# Tuning a nanobody against a (2Fe-2S) ferredoxin domain-containing protein

Target, a (2Fe-2S) ferredoxin domain-containing protein from Syntrophomonadaceae: MKLRIKYCGGCNPIINRSKLVAAVRNELSKSVDVEIVDKDADVGLLVGGCHVCCPNLSQIEDQARQWVIVGGDLVDHLPVPTEQLPQIIAERIIQKQHPGS

Starting binder, a 124-residue nanobody: EVQLVESGGGLVRAGGSLRLSCAASLRVLTRVGIRLGWFRQDPGKEREFVAAIWAIIGDTSYPDSVKGRFTISKDNARNAVYLQMNNLKPEDTAVYYCAVISYRRRRYQDADYWGQGTQVTVSS

Backbone model:
């Protein structure tokens, strides 16, 4: 699986973004081989530090076929228990690689 | 490795309801990238997809033939999935199977593990 990772700032963070991404990559590695790329990705992961998600996905949306958007403890704009963030984000990434059934 | 045990099947009149249960022998509901599903089969036919749920995020999918009538759910503490079947019709008569589907399967009918099945019979 090719994964595009993008960090964004611009707010007071409520999470440590680099630690979260490391935990997400660890969860993914248990299930799927991941290659980090800058373009032509199967899925993108956009990580903001707070509930204000990165405002300008349109500038990068063509770098991956699908995107998971994290804003603090929101995943695709829905609240997630903080302790479950890495597992929920990892399964969202897997789901978006193969949407539907 | 994984054993799946279905229960809750039986005979019910058209318009009635049943709830199927599937208990798994391993903690499959804690692993990222696993779906659990329900399938059904008439004698001499291929298995038909009925419902699926993602183990962690809980997103569900259904074919049009059961959408709005059937609901899949999970209970992580009990390591189990359920199928609530409402407004049952005679055409819902089949053997119902529980299944575990890893994300690597291209088609969900190619599931990794299957239960032995439970009979559901809907009479008019």
């Amino acid at each position: 699986m090719k994964l595009r990772i993008k960090y964004c700032g611009g707010c007071n963070p409520i999470i440590n973004r680099s630690k979260l991404v490391a935990a997400v990559r660890n969860e993914l590695s248990k299930s799927v081989d991941v290659e980090i790329v800058d373009k032509d990705a199967d899925v993108g992961l956009l990580v903001g530090g707070c509930h204000v998600c990165c405002p300008n996905l349109s500038q990068i949306e063509d770098q991956a076929r699908q995107w998971v958007i994290v804003g603090g403890d929101l995943v695709d704009h829905l609240p997630v228990p903080t302790e479950q963030l890495p597992q929920i984000i990892a399964e969202r990434i897997i789901q978006k690689q193969h949407p539907g059934s | 490795e994984v054993q799946l045990v279905e229960s809750g099947g039986g005979l019910v009149r058209a318009g009635g309801s049943l709830r199927l249960s599937c208990a798994a022998s391993l903690r499959v509901l804690t692993r990222v990238g696993i779906r659990l599903g329900w399938f059904r089969q008439d004698p001499g036919k291929e298995r038909e997809f009925v419902a699926a749920i993602w183990a962690i995020i809980g997103d569900t999918s259904y074919p049009d033939s059961v959408k709005g009538r059937f609901t899949i759910s999970k209970d992580n503490a009990r390591n189990a999935v359920y199928l609530q079947m409402n407004n049952l019709k005679p055409e819902d008569t089949a053997v119902y199977y529980c299944a575990v589907i890893s994300y690597r399967r291209r088609r969900y009918q190619d599931a990794d593990y299957w239960g032995q099945g439970t009979q559901v019979t809907v009479s008019s």

The site centered on the target's helix from Q87 to Q97, with nearby S31, V32 and H98. From the binder, V32 and G33 in CDR1 made backbone hydrogen bonds, W54, I56 and I57 in CDR2 lay against the helix, and D59 paired with target R92. Y103 and R104 in CDR3 completed the interface. Numbering is sequential along each chain, without an antibody scheme.

All structures and binding outcomes here were computed, not measured. Each mutant was built on and compared with the best design so far, called the reference.

## 1. Positions 35 and 54

Predicted affinity fell sharply with R to L at position 35 and W to F at position 54. Binder R35 in CDR1 had no stable contact, whereas W54 in CDR2 rested on target E91, I94 and Q95. The mutant could not be placed reliably. A smaller ring may have covered the helix poorly, though losing R35 could also have disturbed the nanobody itself.

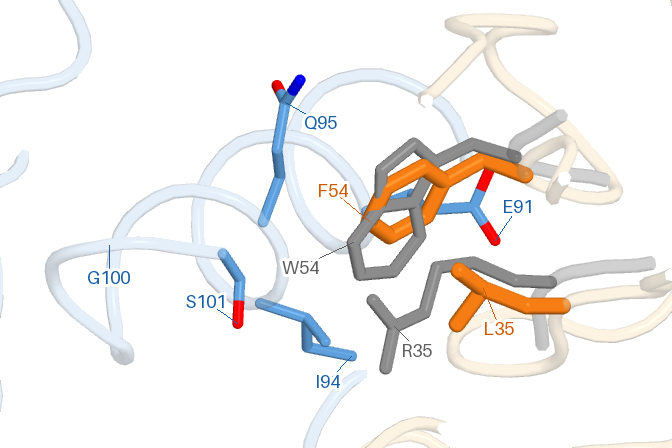
W to F at 54 and R to L at 35 near target E91, I94 and Q95, with old side chains gray, new ones orange and target residues blue. Only one of the repeated predictions is pictured each time, with dashes for its possible hydrogen bonds; the text follows the consensus of the predictions, so the two can differ.

## 2. Positions 61 and 104

With S to I at position 61 and R to T at position 104, the binder was predicted to perform like the reference. Binder I61 leaned on target S101, which serine had only grazed, and Y103 gained packing and a hydrogen bond with target Q97. T104 lost arginine's hydrogen bond to the target's S31 backbone. Either that bond mattered little or the gains offset it. The reference stayed.

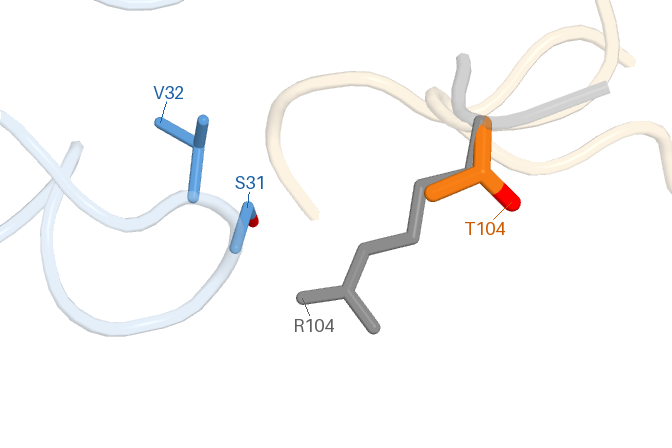
R to T at 104, with target S31 and V32.

## 3. Positions 59 and 103

According to the model, D to N at position 59 with Y to F at position 103 probably lowered affinity greatly. Binder D59 had formed a salt bridge with target R92 and a hydrogen bond with Q95, while Y103 lay against target V32, I94 and H98. The mutations removed a charge and a hydroxyl, and no dependable complex emerged to show which mattered.

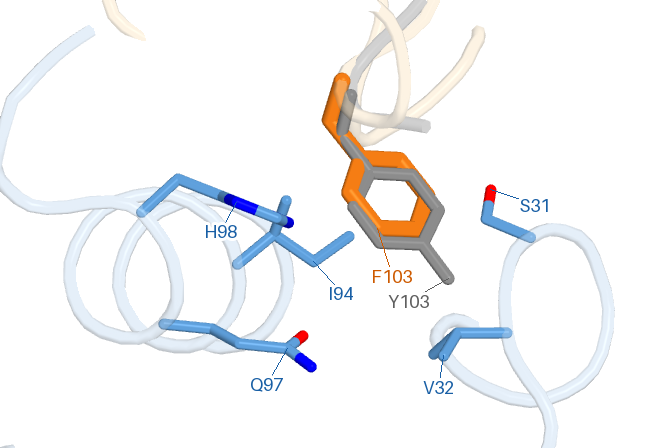
Y to F at 103, with target V32, I94 and H98.

## 4. Positions 57 and 103

For I to Y at position 57 with Y to P at position 103, predicted affinity probably sank below the reference. Binder I57 had nestled among target I88, E91, R92 and Q95. Tyrosine kept the backbone hydrogen bond to E91 but packed only against I88 and R92. Proline traded the contacts of Y103 for one with target S31. Both mutations thinned the packing, so either could have been responsible.

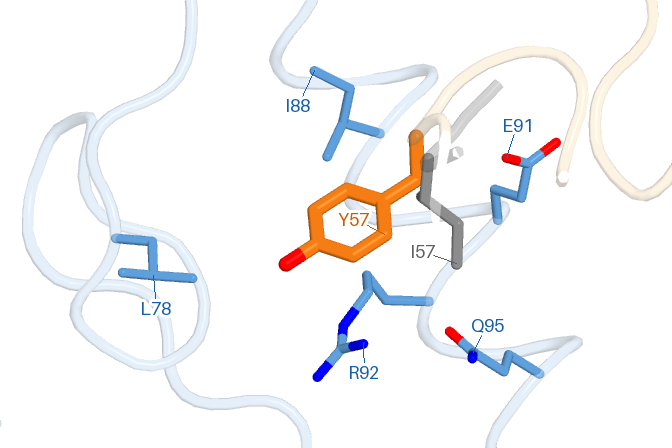
I to Y at 57, with target I88, E91, R92 and Q95.

## 5. Positions 57 and 59

Predicted affinity went down with I to V at position 57 and D to N at position 59. The binder's shorter valine no longer reached target I88 or Q95. Neutral asparagine still hydrogen-bonded to Q95 but could not form the salt bridge with R92. Both mutants containing N59 had fared poorly, suggesting a role for the charge, although neither tested it alone.

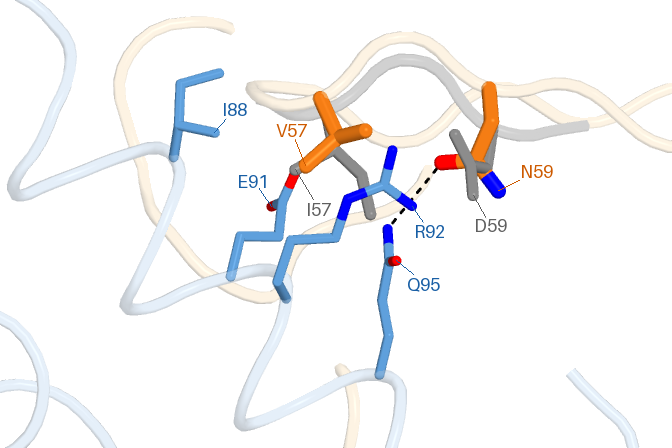
I to V at 57 and D to N at 59, with target I88, E91, R92 and Q95.

## 6. Positions 103 and 104

Given Y to Q at position 103 and R to S at position 104, the binder was expected to match the reference. Binder Q103 kept contact with target I94 and hydrogen-bonded to H98 and the S31 backbone, while S104 made no lasting contact. Polar bonds apparently could substitute for some aromatic packing, and R104 again looked dispensable. Neither mutation was kept.

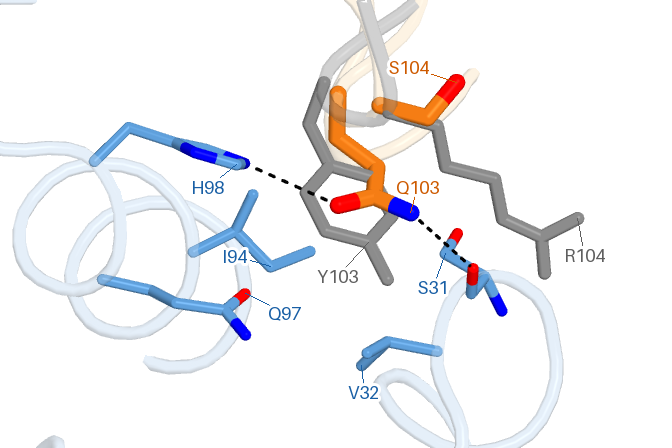
Y to Q at 103 and R to S at 104, with target S31, I94 and H98.

## 7. Positions 57 and 61

In the model, I to L at position 57 with S to A at position 61 probably reduced affinity. Binder L57 retained target E91, R92 and Q95 but lost I88, while A61 gave up only a faint contact with target S101. Leucine is as large as isoleucine but branches farther from the backbone, so shape at position 57 was the likelier cause.

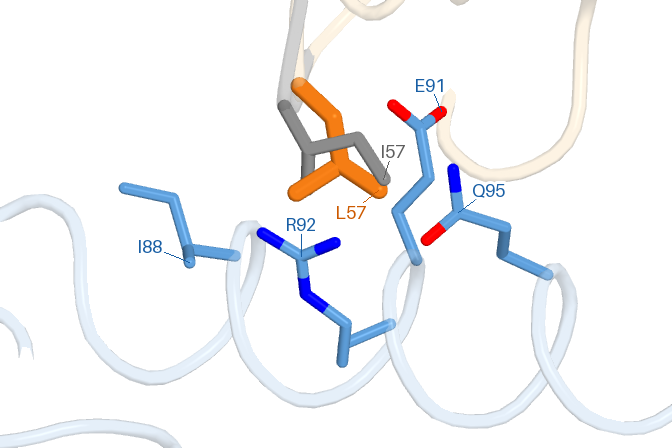
I to L at 57, with target I88, E91, R92 and Q95.

## 8. Positions 55 and 61

With A to K at position 55 and S to E at position 61, computed affinity probably rose above the reference. Binder K55, like alanine before it, only brushed target E91, and E61 had no persistent contact. Elsewhere, binder V32 gained packing against target I94. Lysine near a glutamate may have offered some electrostatic attraction, but no salt bridge appeared, and the contacts did not clearly explain the gain. This mutant became the reference.

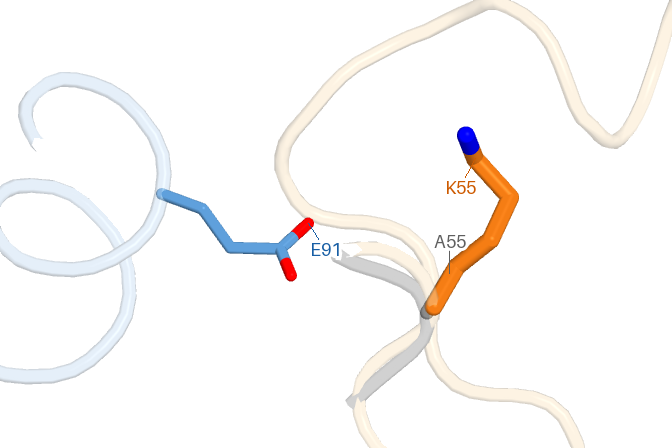
A to K at 55, with target E91.

## 9. Positions 57 and 103

Predicted affinity dropped steeply with I to W at position 57 and Y to S at position 103, and the mutant had no trustworthy placement. In the new reference, binder Y103 packed against target V32 and I94 and made a backbone hydrogen bond with H98. Serine may have been too short to fill that space, while tryptophan may have crowded the spot beside target I88 and R92.

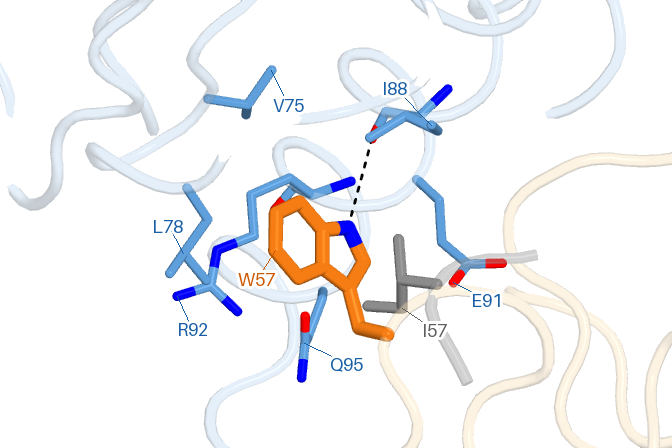
I to W at 57, with target I88, E91, R92 and Q95.

## 10. Positions 32 and 107

Carrying V to R at position 32 and R to S at position 107, the binder was predicted to underperform the reference. Binder V32 had packed against target Q87, A90, E91 and I94 and hydrogen-bonded to S31 through its backbone. Arginine abandoned these for a salt bridge with target E27, lying against the similarly charged K30. Binder G33 also lost its hydrogen bond to E91. Position 107 had no steady contact either way, so the likely lesson was that a new salt bridge need not repay lost packing.

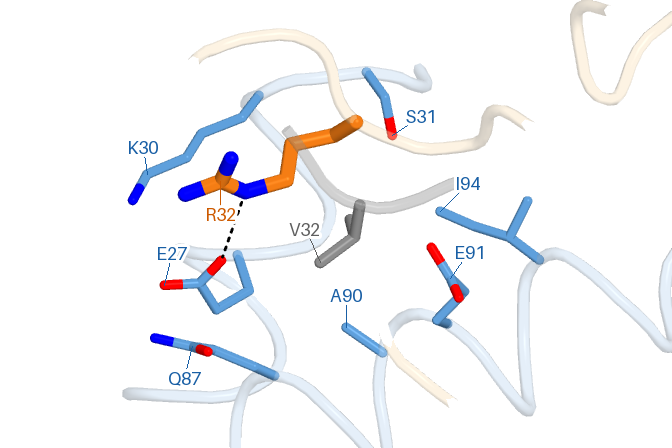
V to R at 32, with target E27, K30, A90, E91 and I94.

## 11. Positions 54 and 56

The model indicated that W to L at position 54 with I to L at position 56 probably weakened binding severely. Binder W54 had covered target E91, I94 and Q95, and I56 had sat against Q87, I88 and E91. No credible complex resulted. As in mutant 1, shrinking W54 coincided with a large loss, though again alongside another mutation.

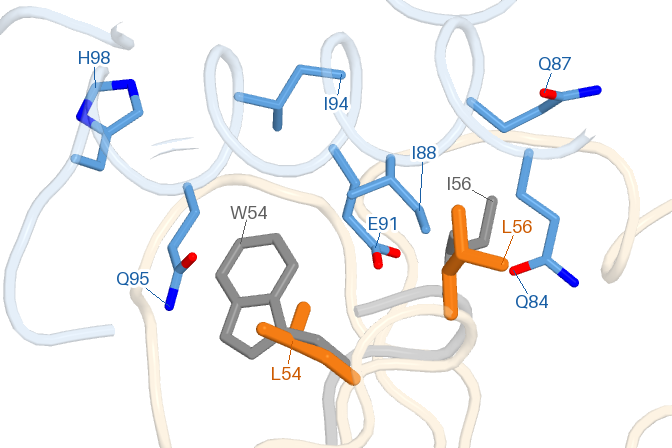
W to L at 54 and I to L at 56, with target Q87, I88, E91, I94 and Q95.

## 12. Positions 56 and 103

For I to Q at position 56 with Y to F at position 103, modeled affinity probably stayed level with the reference, which was retained. Binder Q56 lost target I88 but kept Q87, E91 and the backbone hydrogen bond. F103 packed against target V32, I94 and H98, without the backbone bond to H98. The tyrosine hydroxyl thus seemed unnecessary, which pointed toward N59 as the larger problem in mutant 3.

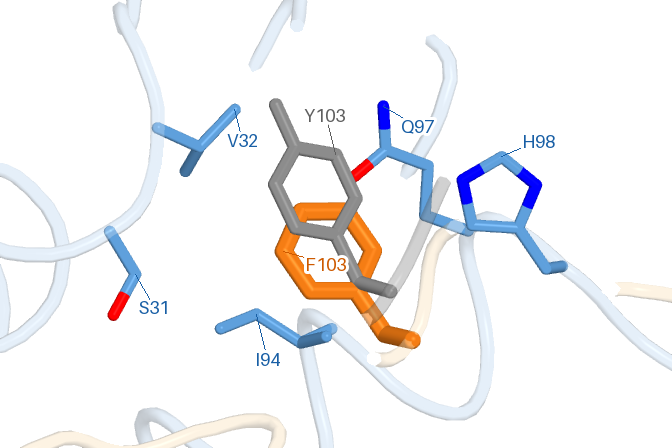
Y to F at 103, with target V32, I94 and H98.

## 13. Positions 55 and 56

Predicted affinity plunged with K to D at position 55 and I to A at position 56, leaving no reliable bound structure. The binder's aspartate may have repelled target E91, which lysine had skimmed. Alanine also removed most of a side chain that had lain against target Q87, I88 and E91. The two effects could not be separated.

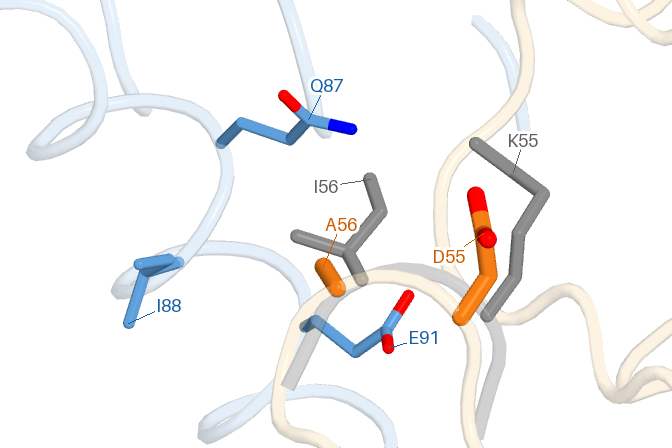
K to D at 55 and I to A at 56, with target Q87, I88 and E91.

## 14. Positions 103 and 107

With Y to W at position 103 and R to I at position 107, the binder was predicted to outperform the reference. Binder W103 kept target V32 and I94, exchanged the backbone bond to H98 for packing against Q97 and H98, and hydrogen-bonded to the S31 backbone. Tryptophan offers both a broad ring and a hydrogen-bond donor, which plausibly suited this partly polar patch. I107, like arginine, made no stable contact, though an indirect effect remained possible. Both mutations entered the reference.

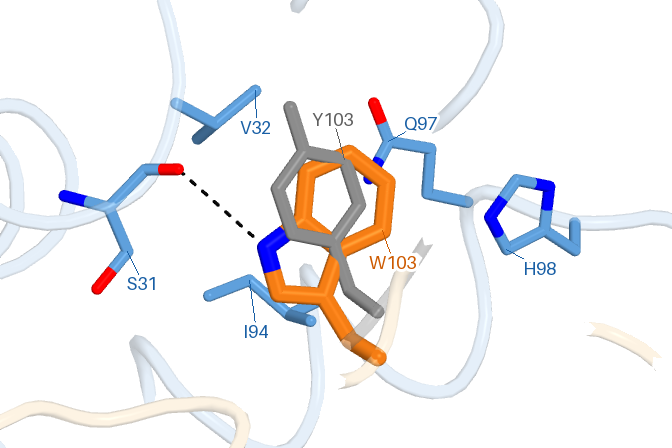
Y to W at 103, with target S31, V32, I94, Q97 and H98.

## 15. Positions 59 and 103

By the model's estimate, D to E at position 59 with W to Y at position 103 probably lowered affinity. Binder E59 preserved the bonds to target R92 and Q95. Y103 kept only target V32 and I94, although binder W54 picked up H98. This supported the value of W103, but the longer acid may also have carried a cost.

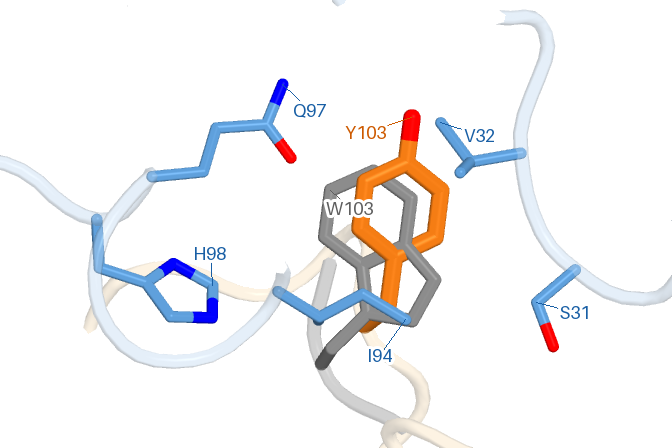
W to Y at 103, with target S31, V32, I94, Q97 and H98.

## 16. Positions 31 and 106

With R to Y at position 31 and R to S at position 106, expected affinity probably slipped below the reference. Binder R31 had grazed target K30 and S31, and R106 had rested on H98. Neither replacement held a contact. Binder V32 also lost target Q87 and E91, and W103 lost its hydrogen bond, suggesting that one or both arginines helped position the loops.

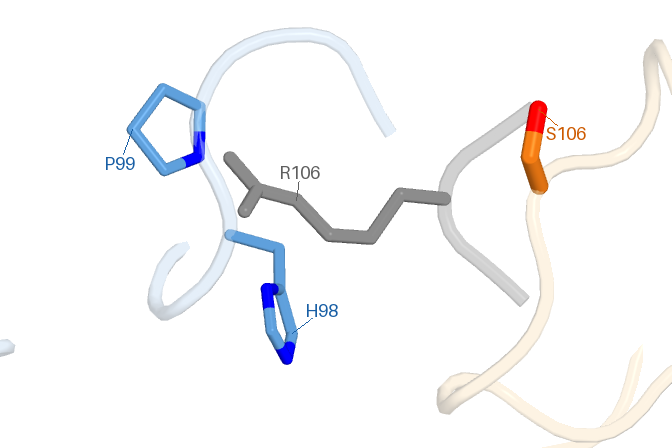
R to S at 106, with target H98 and P99.

## The final design

Mutant 14 was the best overall, with a confidently modeled interface and better predicted binding than the start. It carried A to K at position 55, S to E at position 61, Y to W at position 103 and R to I at position 107.

Final sequence: EVQLVESGGGLVRAGGSLRLSCAASLRVLTRVGIRLGWFRQDPGKEREFVAAIWKIIGDTEYPDSVKGRFTISKDNARNAVYLQMNNLKPEDTAVYYCAVISWRRRIYQDADYWGQGTQVTVSS

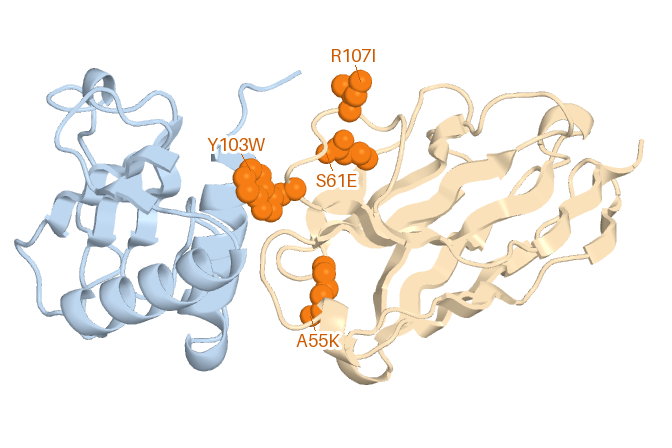
The final complex, with the target pale blue, the binder pale orange and side chains that differ from the start as orange spheres.

## What this target wants

Because mutations came in pairs, preferences at single positions are inferences. The predictions favored a compact hydrophobic residue at binder position 32, tryptophan at 54 and isoleucine at 57, all against the target helix around E91. Binder G33, I56 and I57 anchored E91 through backbone hydrogen bonds. Position 56 appeared to need some bulk, with glutamine tolerated, and position 59 an acid facing target R92. At 103, tryptophan looked best for spanning target S31, V32, I94, Q97 and H98, although tyrosine, phenylalanine and glutamine were workable.

Binder positions 61, 104 and 107 seemed permissive. The predictions argued against a long charged residue at 32, shrinking W54, reshaping I57, neutralizing D59, pairing an acid at 55 with a small residue at 56, and replacing R31 and R106 together.